Interviewer: The target is an N-acetyltransferase family protein from Bacteroidota.

Its sequence is: MIIRKAVPGDLIAINEIYNQAVLQGFCTAHLQPVDREYREQWFAGHPPEFFPVFVAETDMGVAGWISLSPYRQGRQAFAHVCEVSYYVHRDARRKGIGSSMMEYAIRIAPDYGFDVLIAILLDRNPASLALLEKNGFARWGAMPGIARIGQHSADHLYYGLKL

The starting binder is: GKKFASKNDEEFYYFRRFQRDVRIFLRNLYYYAKEKGEDPPKSSQLVLDAAKEILDALDDFSIRRFGRID

Predicted complex (target, then binder):
């Protein structure tokens, strides 16, 4: 397994993996799959020099990805804070790929000027919660019941890690 | 108070901090240029292009000098 910076050719795989999470439910706040144009615009907002996206590549192709995004872009008081987002292909889960990507992101974040990492997720995503706790994140906040997914309510959680 | 196993490890530590500082400066310059609101965004794009070249050159130097970039 190799973790490397994403390139435009990876966007089809990145979007496929993301849309698997959309269709699973409780893994993202999008309720419908997103299209190629959305993903291209999203990628343009992640210049690799400042807000990198990494892919985990295996023999079978891109198996997962992790992004470092600005937190409250334009607010200088938060310039040292990034949001991490991560997704693993459904056929590649439970093979340590999520942990490997998170460990990598934690290691390189200071090189990008980040010493606080935030993950924002739903409480109905136990696999992601377990990954965060395993990597030293703590629950810093919760907005109770504000997400609506189908007939369900979910808490919107803030998990954080200071480096 | 930092302790290092070797002088090479000490130099690499400070070089990585230098690289981080350069990256932060270039990111701030990029946002400064972007806030001008040019259409097309010539100045911010020039900063991005320069940032890639500068940061790649620093990575290449790190490989030649220290055998690593992590």

Designer: All structures and outcomes here are computed predictions, with no experimental check.

Interviewer: The first trial makes the binder replacements Leu48Val and Ala51Leu. What happens?

Designer: The variant is expected to be a far weaker binder. Originally both residues rest against target Phe50, and Leu48 also meets target Pro47. Afterwards the binder cannot be placed reliably. Valine may be too short or leucine too bulky, but the pair doesn't separate these possibilities.

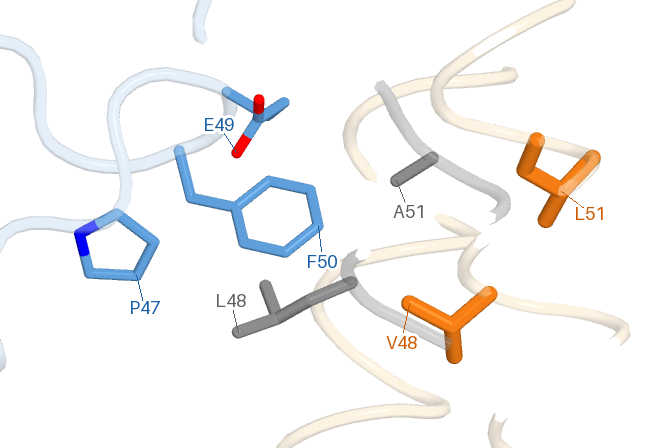
Leu48Val and Ala51Leu are overlaid on the starting pose, with old side chains gray, new ones orange, and target Pro47, Glu49 and Phe50 blue. These views use one predicted model apiece and draw its polar contacts as dashes; the discussion ignores those that don't recur across predictions.

Interviewer: What about Tyr31Phe with Leu55Met?

Designer: That is predicted to improve binding. Phe31 keeps tyrosine's contacts with target Phe51 and Gln73, suggesting the hydroxyl is dispensable, and Met55 lies against target Glu49 as leucine did. Around that glutamate, binder Arg23 gains a salt bridge, Lys52 loses its packing and Asp56 brings a like charge close. Neither replacement can take sole credit. Both enter the template, the best design so far, on which each new trial builds.

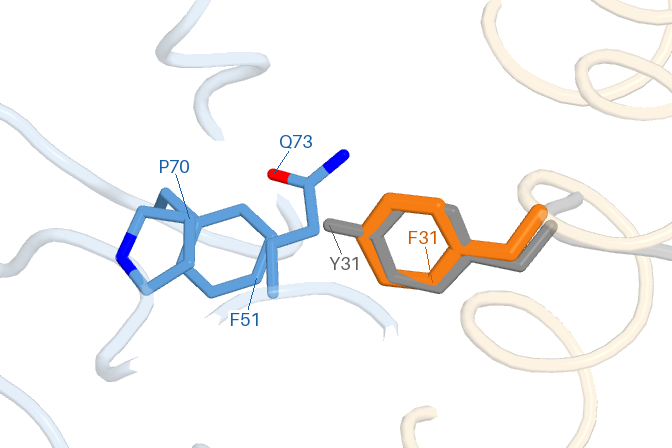
Tyr31Phe is shown with target Phe51, Pro70 and Gln73.

Interviewer: And Leu26Tyr with Phe31Leu?

Designer: It ranks worse than the template. Position 26 still touches target Phe50, but Leu31 loses target Phe51 and keeps only Gln73. Binder Ala51 also loses contact with target Glu49. A ring at 31 may reach Phe51 better.

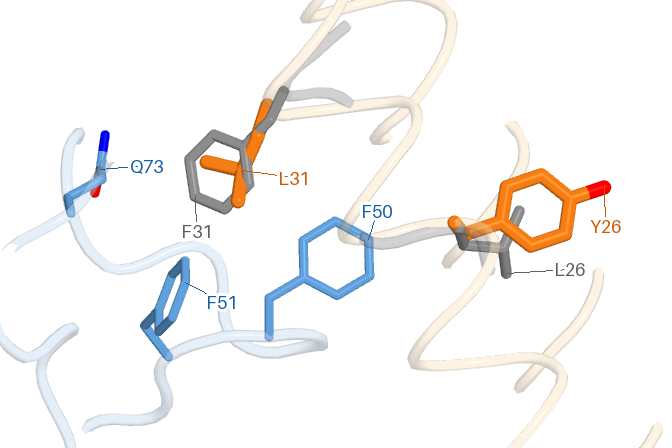
Phe31Leu and Leu26Tyr appear with target Phe50, Phe51 and Gln73.

Interviewer: How do Leu48Met and Lys52Glu fare?

Designer: They are predicted to impair binding. Met48 keeps target Pro47 but loses Phe50, while position 52 only grazes target Glu49 before and after. The lost packing is a plausible cause, though added negative charge near a glutamate could contribute.

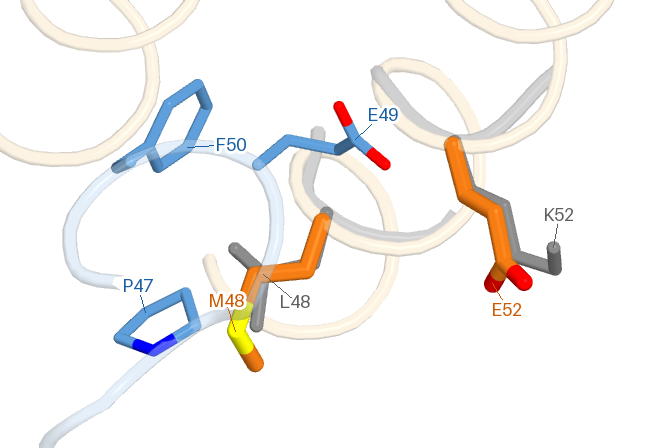
Leu48Met and Lys52Glu are drawn with target Pro47, Glu49 and Phe50.

Interviewer: What do Arg20Tyr and Arg23Thr do?

Designer: They are predicted to be strongly deleterious, and the binder's position becomes uncertain. In the template, Arg20 lies against target Pro110 and Asp111. Binder Arg23 hydrogen-bonds to the backbone of target Glu49 and Asp111, pairs with Glu49's charge, and packs against Phe50 and Tyr112. Threonine probably cannot span those sites.

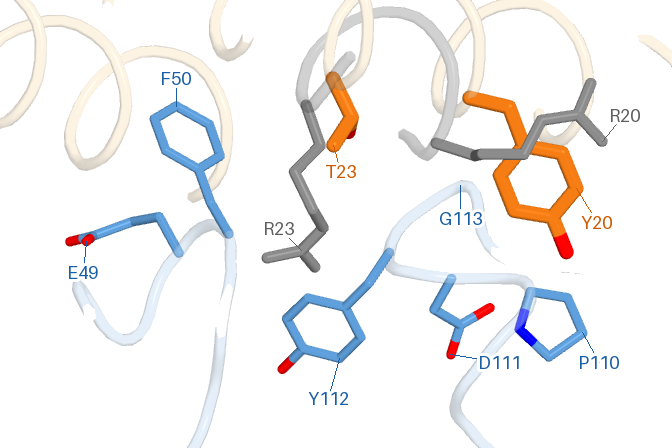
Arg23Thr and Arg20Tyr are shown with target Glu49, Phe50 and Pro110 through Gly113.

Interviewer: What about Arg27His with Leu48Ile?

Designer: This ranks far worse. His27 still touches target Phe50 and Phe51 and adds Phe114, but loses arginine's hydrogen bonds to the backbone of target Ala79 and Tyr112. Ile48 retains only target Pro47. Binder Arg23 and Phe31 also come away from target Phe50 and Phe51, respectively. The new aromatic contact apparently cannot offset these losses.

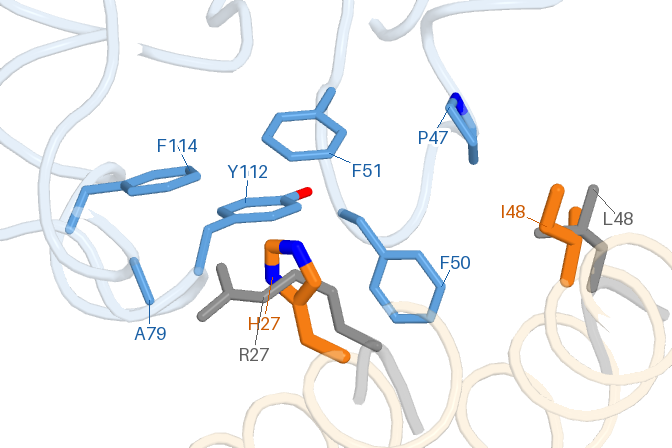
Arg27His and Leu48Ile appear with target Pro47, Phe50, Phe51, Ala79, Tyr112 and Phe114.

Interviewer: And Arg23Ser with Phe31Met?

Designer: Binding is predicted to be much weaker, with no dependable bound arrangement. Serine lacks the reach and charge that Arg23 brings to target Glu49, and methionine removes the ring beside target Phe51. Either could matter.

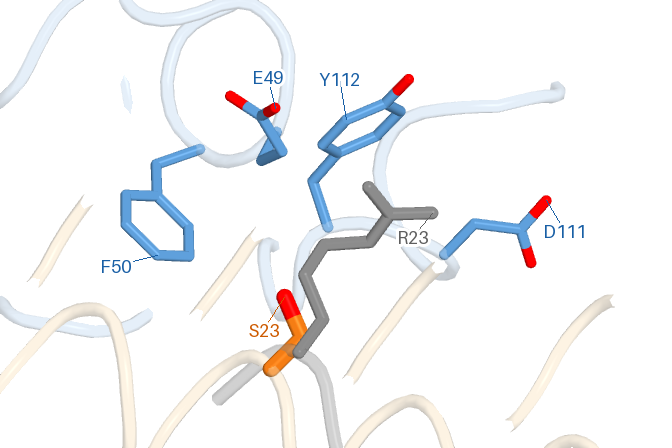
Arg23Ser is drawn with target Glu49, Phe50, Asp111 and Tyr112.

Interviewer: How does Tyr30Leu with Leu48Val compare?

Designer: It ranks worse. Both original residues touch target Pro47 and Phe50, whereas Leu30 keeps only Phe50 and Val48 only Pro47. Smaller hydrophobic side chains seem to cover this target loop less fully. Since Val48 allows a defined complex here, Ala51Leu may have contributed to the first trial's larger drop.

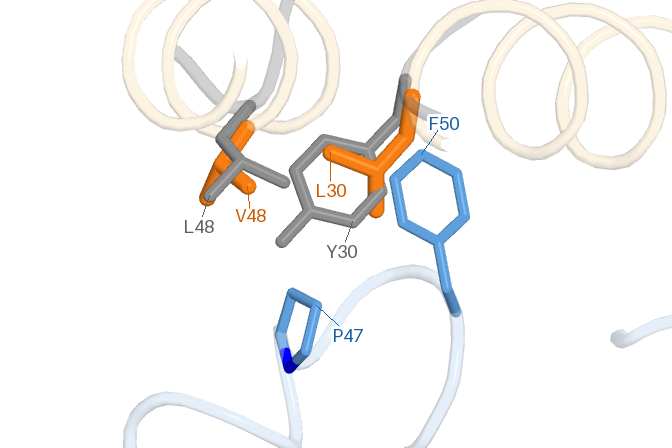
Tyr30Leu and Leu48Val are shown with target Pro47 and Phe50.

Interviewer: What comes of Arg20Ser and Leu48Met?

Designer: The pair is predicted to be deleterious. Ser20 trades arginine's packing against target Pro110 and Asp111 for a hydrogen bond to Pro110's backbone, and Met48 again loses target Phe50. Beside target Glu49, binder Lys52 regains contact as Met55 and Asp56 withdraw. The new bond seems insufficient compensation.

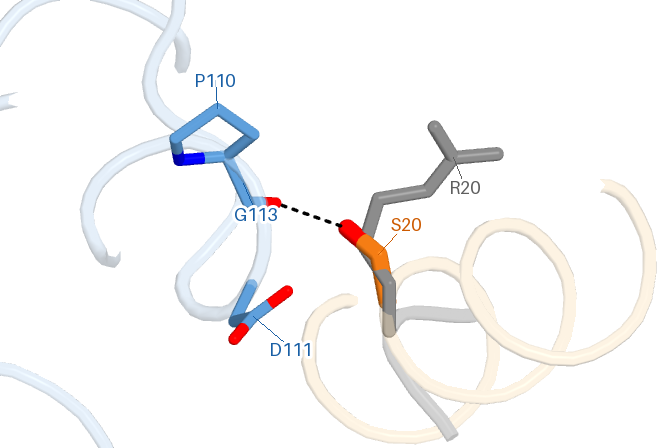
Arg20Ser appears with target Pro110, Asp111 and Gly113.

Interviewer: And Arg16Asn with Leu26Asp?

Designer: This is expected to be a far weaker binder, and its placement is unreliable. Asn16 cannot form arginine's salt bridge with target Asp111. Asp26 puts a charge where leucine met target Phe50, which is probably costly to bury.

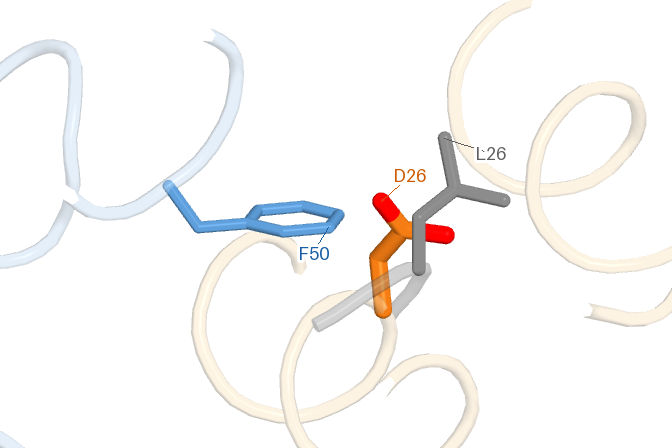
Leu26Asp is drawn with target Phe50.

Interviewer: What about Arg16Ile and Arg20Ile?

Designer: They rank far worse, leaving no trustworthy model of the complex. Isoleucine cannot replace Arg16's salt bridge to target Asp111 and may fit poorly where Arg20 met target Pro110. Positive charge near this acidic helix end probably matters.

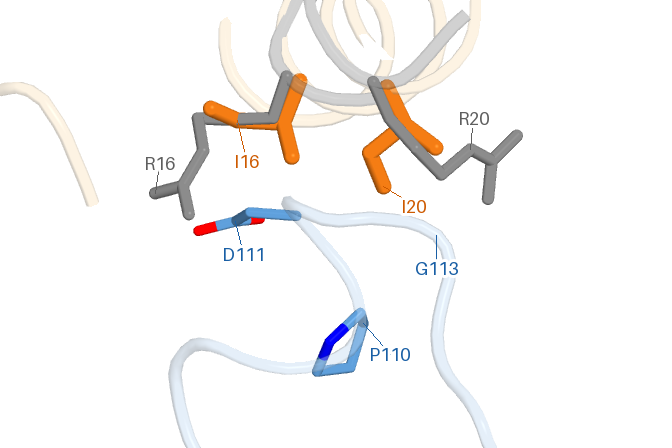
Arg20Ile and Arg16Ile are overlaid on the template's pose, with target Pro110, Asp111 and Gly113.

Interviewer: How do Arg23Trp and Tyr30Phe fare?

Designer: They are predicted to impair binding severely, and the new contacts are unclear. Phe30 preserves the ring that met target Pro47 and Phe50, so suspicion falls more on Trp23, whose bulk is unlikely to reproduce arginine's hydrogen bonding.

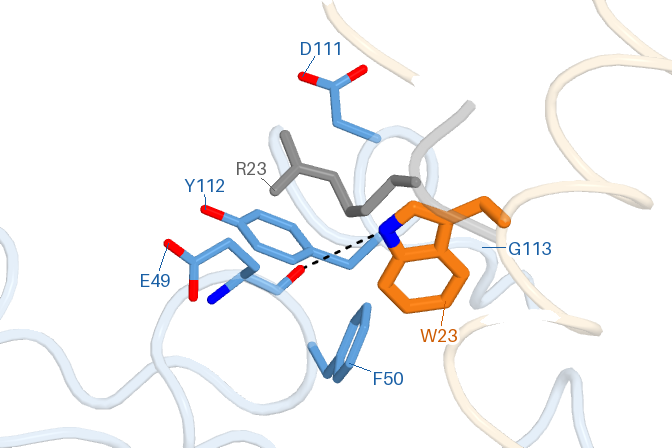
Arg23Trp is shown with target Glu49, Phe50 and Asp111 through Gly113.

Interviewer: And Arg23Ile with Lys52Val?

Designer: That ranks far worse too, without a settled binding position. Lys52 hardly reaches target Glu49 in the template, so the likelier cause is that isoleucine's side chain cannot make Arg23's polar contacts.

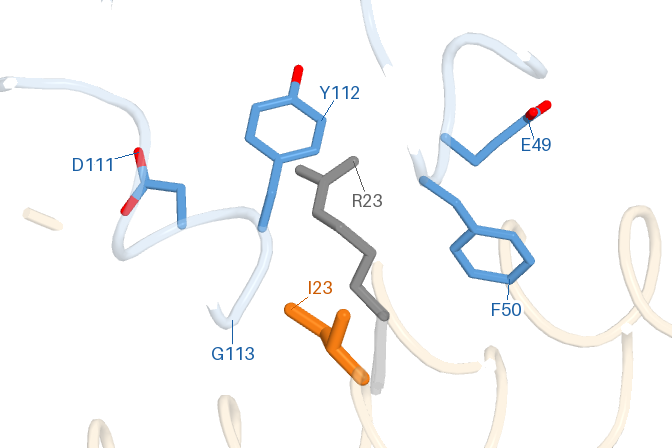
Arg23Ile appears with target Glu49, Phe50 and Asp111 through Gly113.

Interviewer: What do Leu26Met and Ala51Asn do?

Designer: They are predicted to be strongly deleterious. Yet both positions still touch target Phe50, and 51 keeps target Glu49. Binder Met55 and Asp56 move away from Glu49, and binder Arg23 from target Lys5. These shifts don't readily explain so large a drop. Asparagine's polarity and poor helix preference may play a part.

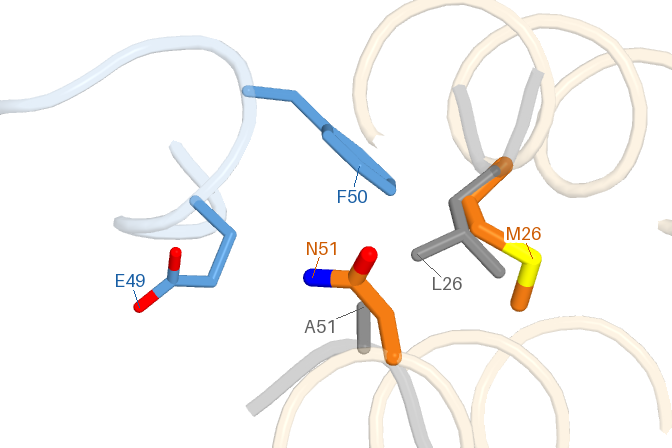
Ala51Asn and Leu26Met are drawn with target Glu49 and Phe50.

Interviewer: What about Arg23Asn with Lys52Arg?

Designer: Much weaker binding is expected, with no clear docking arrangement. Asparagine can hydrogen-bond, but is probably too short to link the backbone of target Glu49 and Asp111. An arginine at the peripheral binder position 52 doesn't compensate.

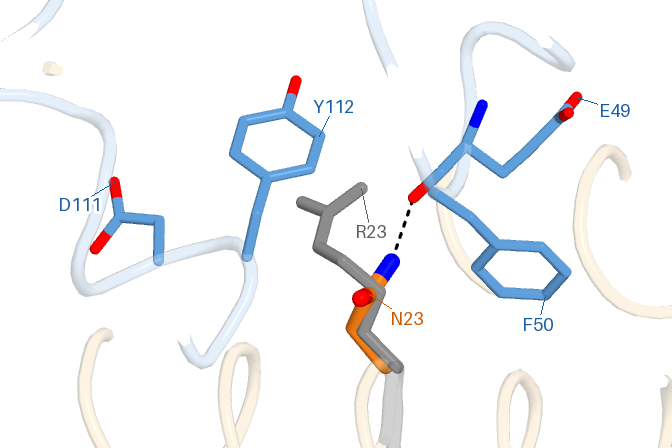
Arg23Asn is shown with target Glu49, Phe50, Asp111 and Tyr112.

Interviewer: And Arg23His with Tyr30Phe?

Designer: It ranks far worse, and the bound position is again uncertain. Histidine is shorter than arginine and mostly uncharged, so it probably cannot maintain the links to target Glu49 and Asp111. Every replacement of Arg23 so far accompanies a large drop, though always alongside another change.

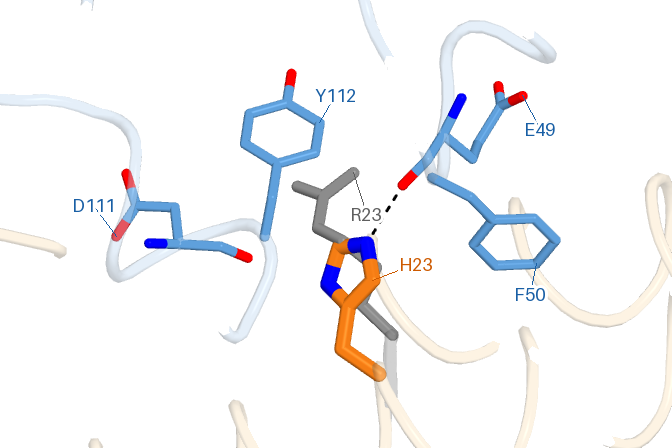
Arg23His appears with target Glu49, Phe50, Asp111 and Tyr112.

Interviewer: How do Asn8Gln and Gln19Arg fare?

Designer: They are predicted to be beneficial, and both join the template. Position 8 has no consistent target contact before or after. Gln19 had none either, but Arg19 forms a salt bridge with target Asp111, alongside binder Arg16 one helical turn away. Binder Asp70 also gains contact with target Ile108. The salt bridge is the likeliest explanation, although Gln19Arg is not tested alone.

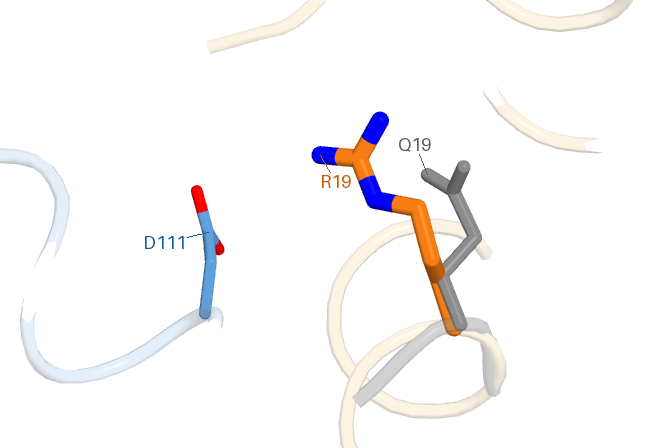
Gln19Arg is drawn with target Asp111.

Interviewer: Which design is best overall?

Designer: The one carrying Asn8Gln, Gln19Arg, Tyr31Phe and Leu55Met. It ranks far better than the start, and its interface is predicted with confidence.

Its sequence is: GKKFASKQDEEFYYFRRFRRDVRIFLRNLYFYAKEKGEDPPKSSQLVLDAAKEIMDALDDFSIRRFGRID

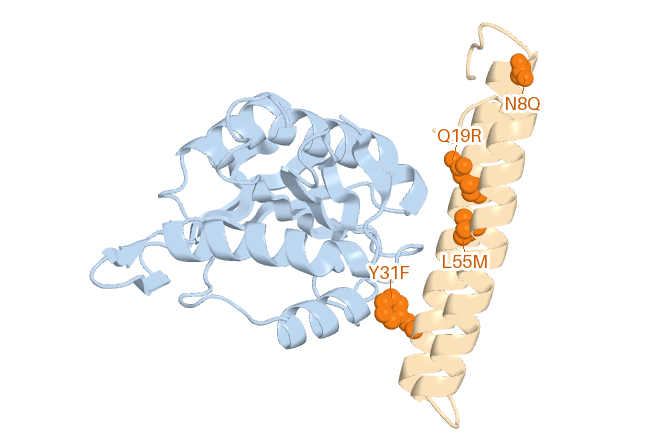
The whole final complex shows the target in pale blue and the binder in pale orange, with side chains that differ from the start as orange spheres.

Interviewer: What does this target want from a binder?

Designer: The predictions favor arginines along the binder's first helix. Arg16 and Arg19 pair with target Asp111, and Arg20 lies across target Pro110, Asp111 and Gly113. Arg23 and Arg27 hydrogen-bond to the target backbone while packing against its aromatic rings, a dual role suited to a long side chain with a polar tip. Arg23 appears favored despite the like charge of nearby target Lys5.

They also favor close hydrophobic cover for the target loop bearing Pro47, Glu49, Phe50 and Phe51. The binder supplies leucines at 26 and 48, aromatic rings at 30 and 31, a small alanine at 51 and methionine at 55.

The predictions argue against replacing the interface arginines, swapping those rings for aliphatic side chains, putting an acid at 26, enlarging 51, or reshaping 48 so that it leaves target Phe50. Because all replacements come in pairs, each preference for a single position remains an inference.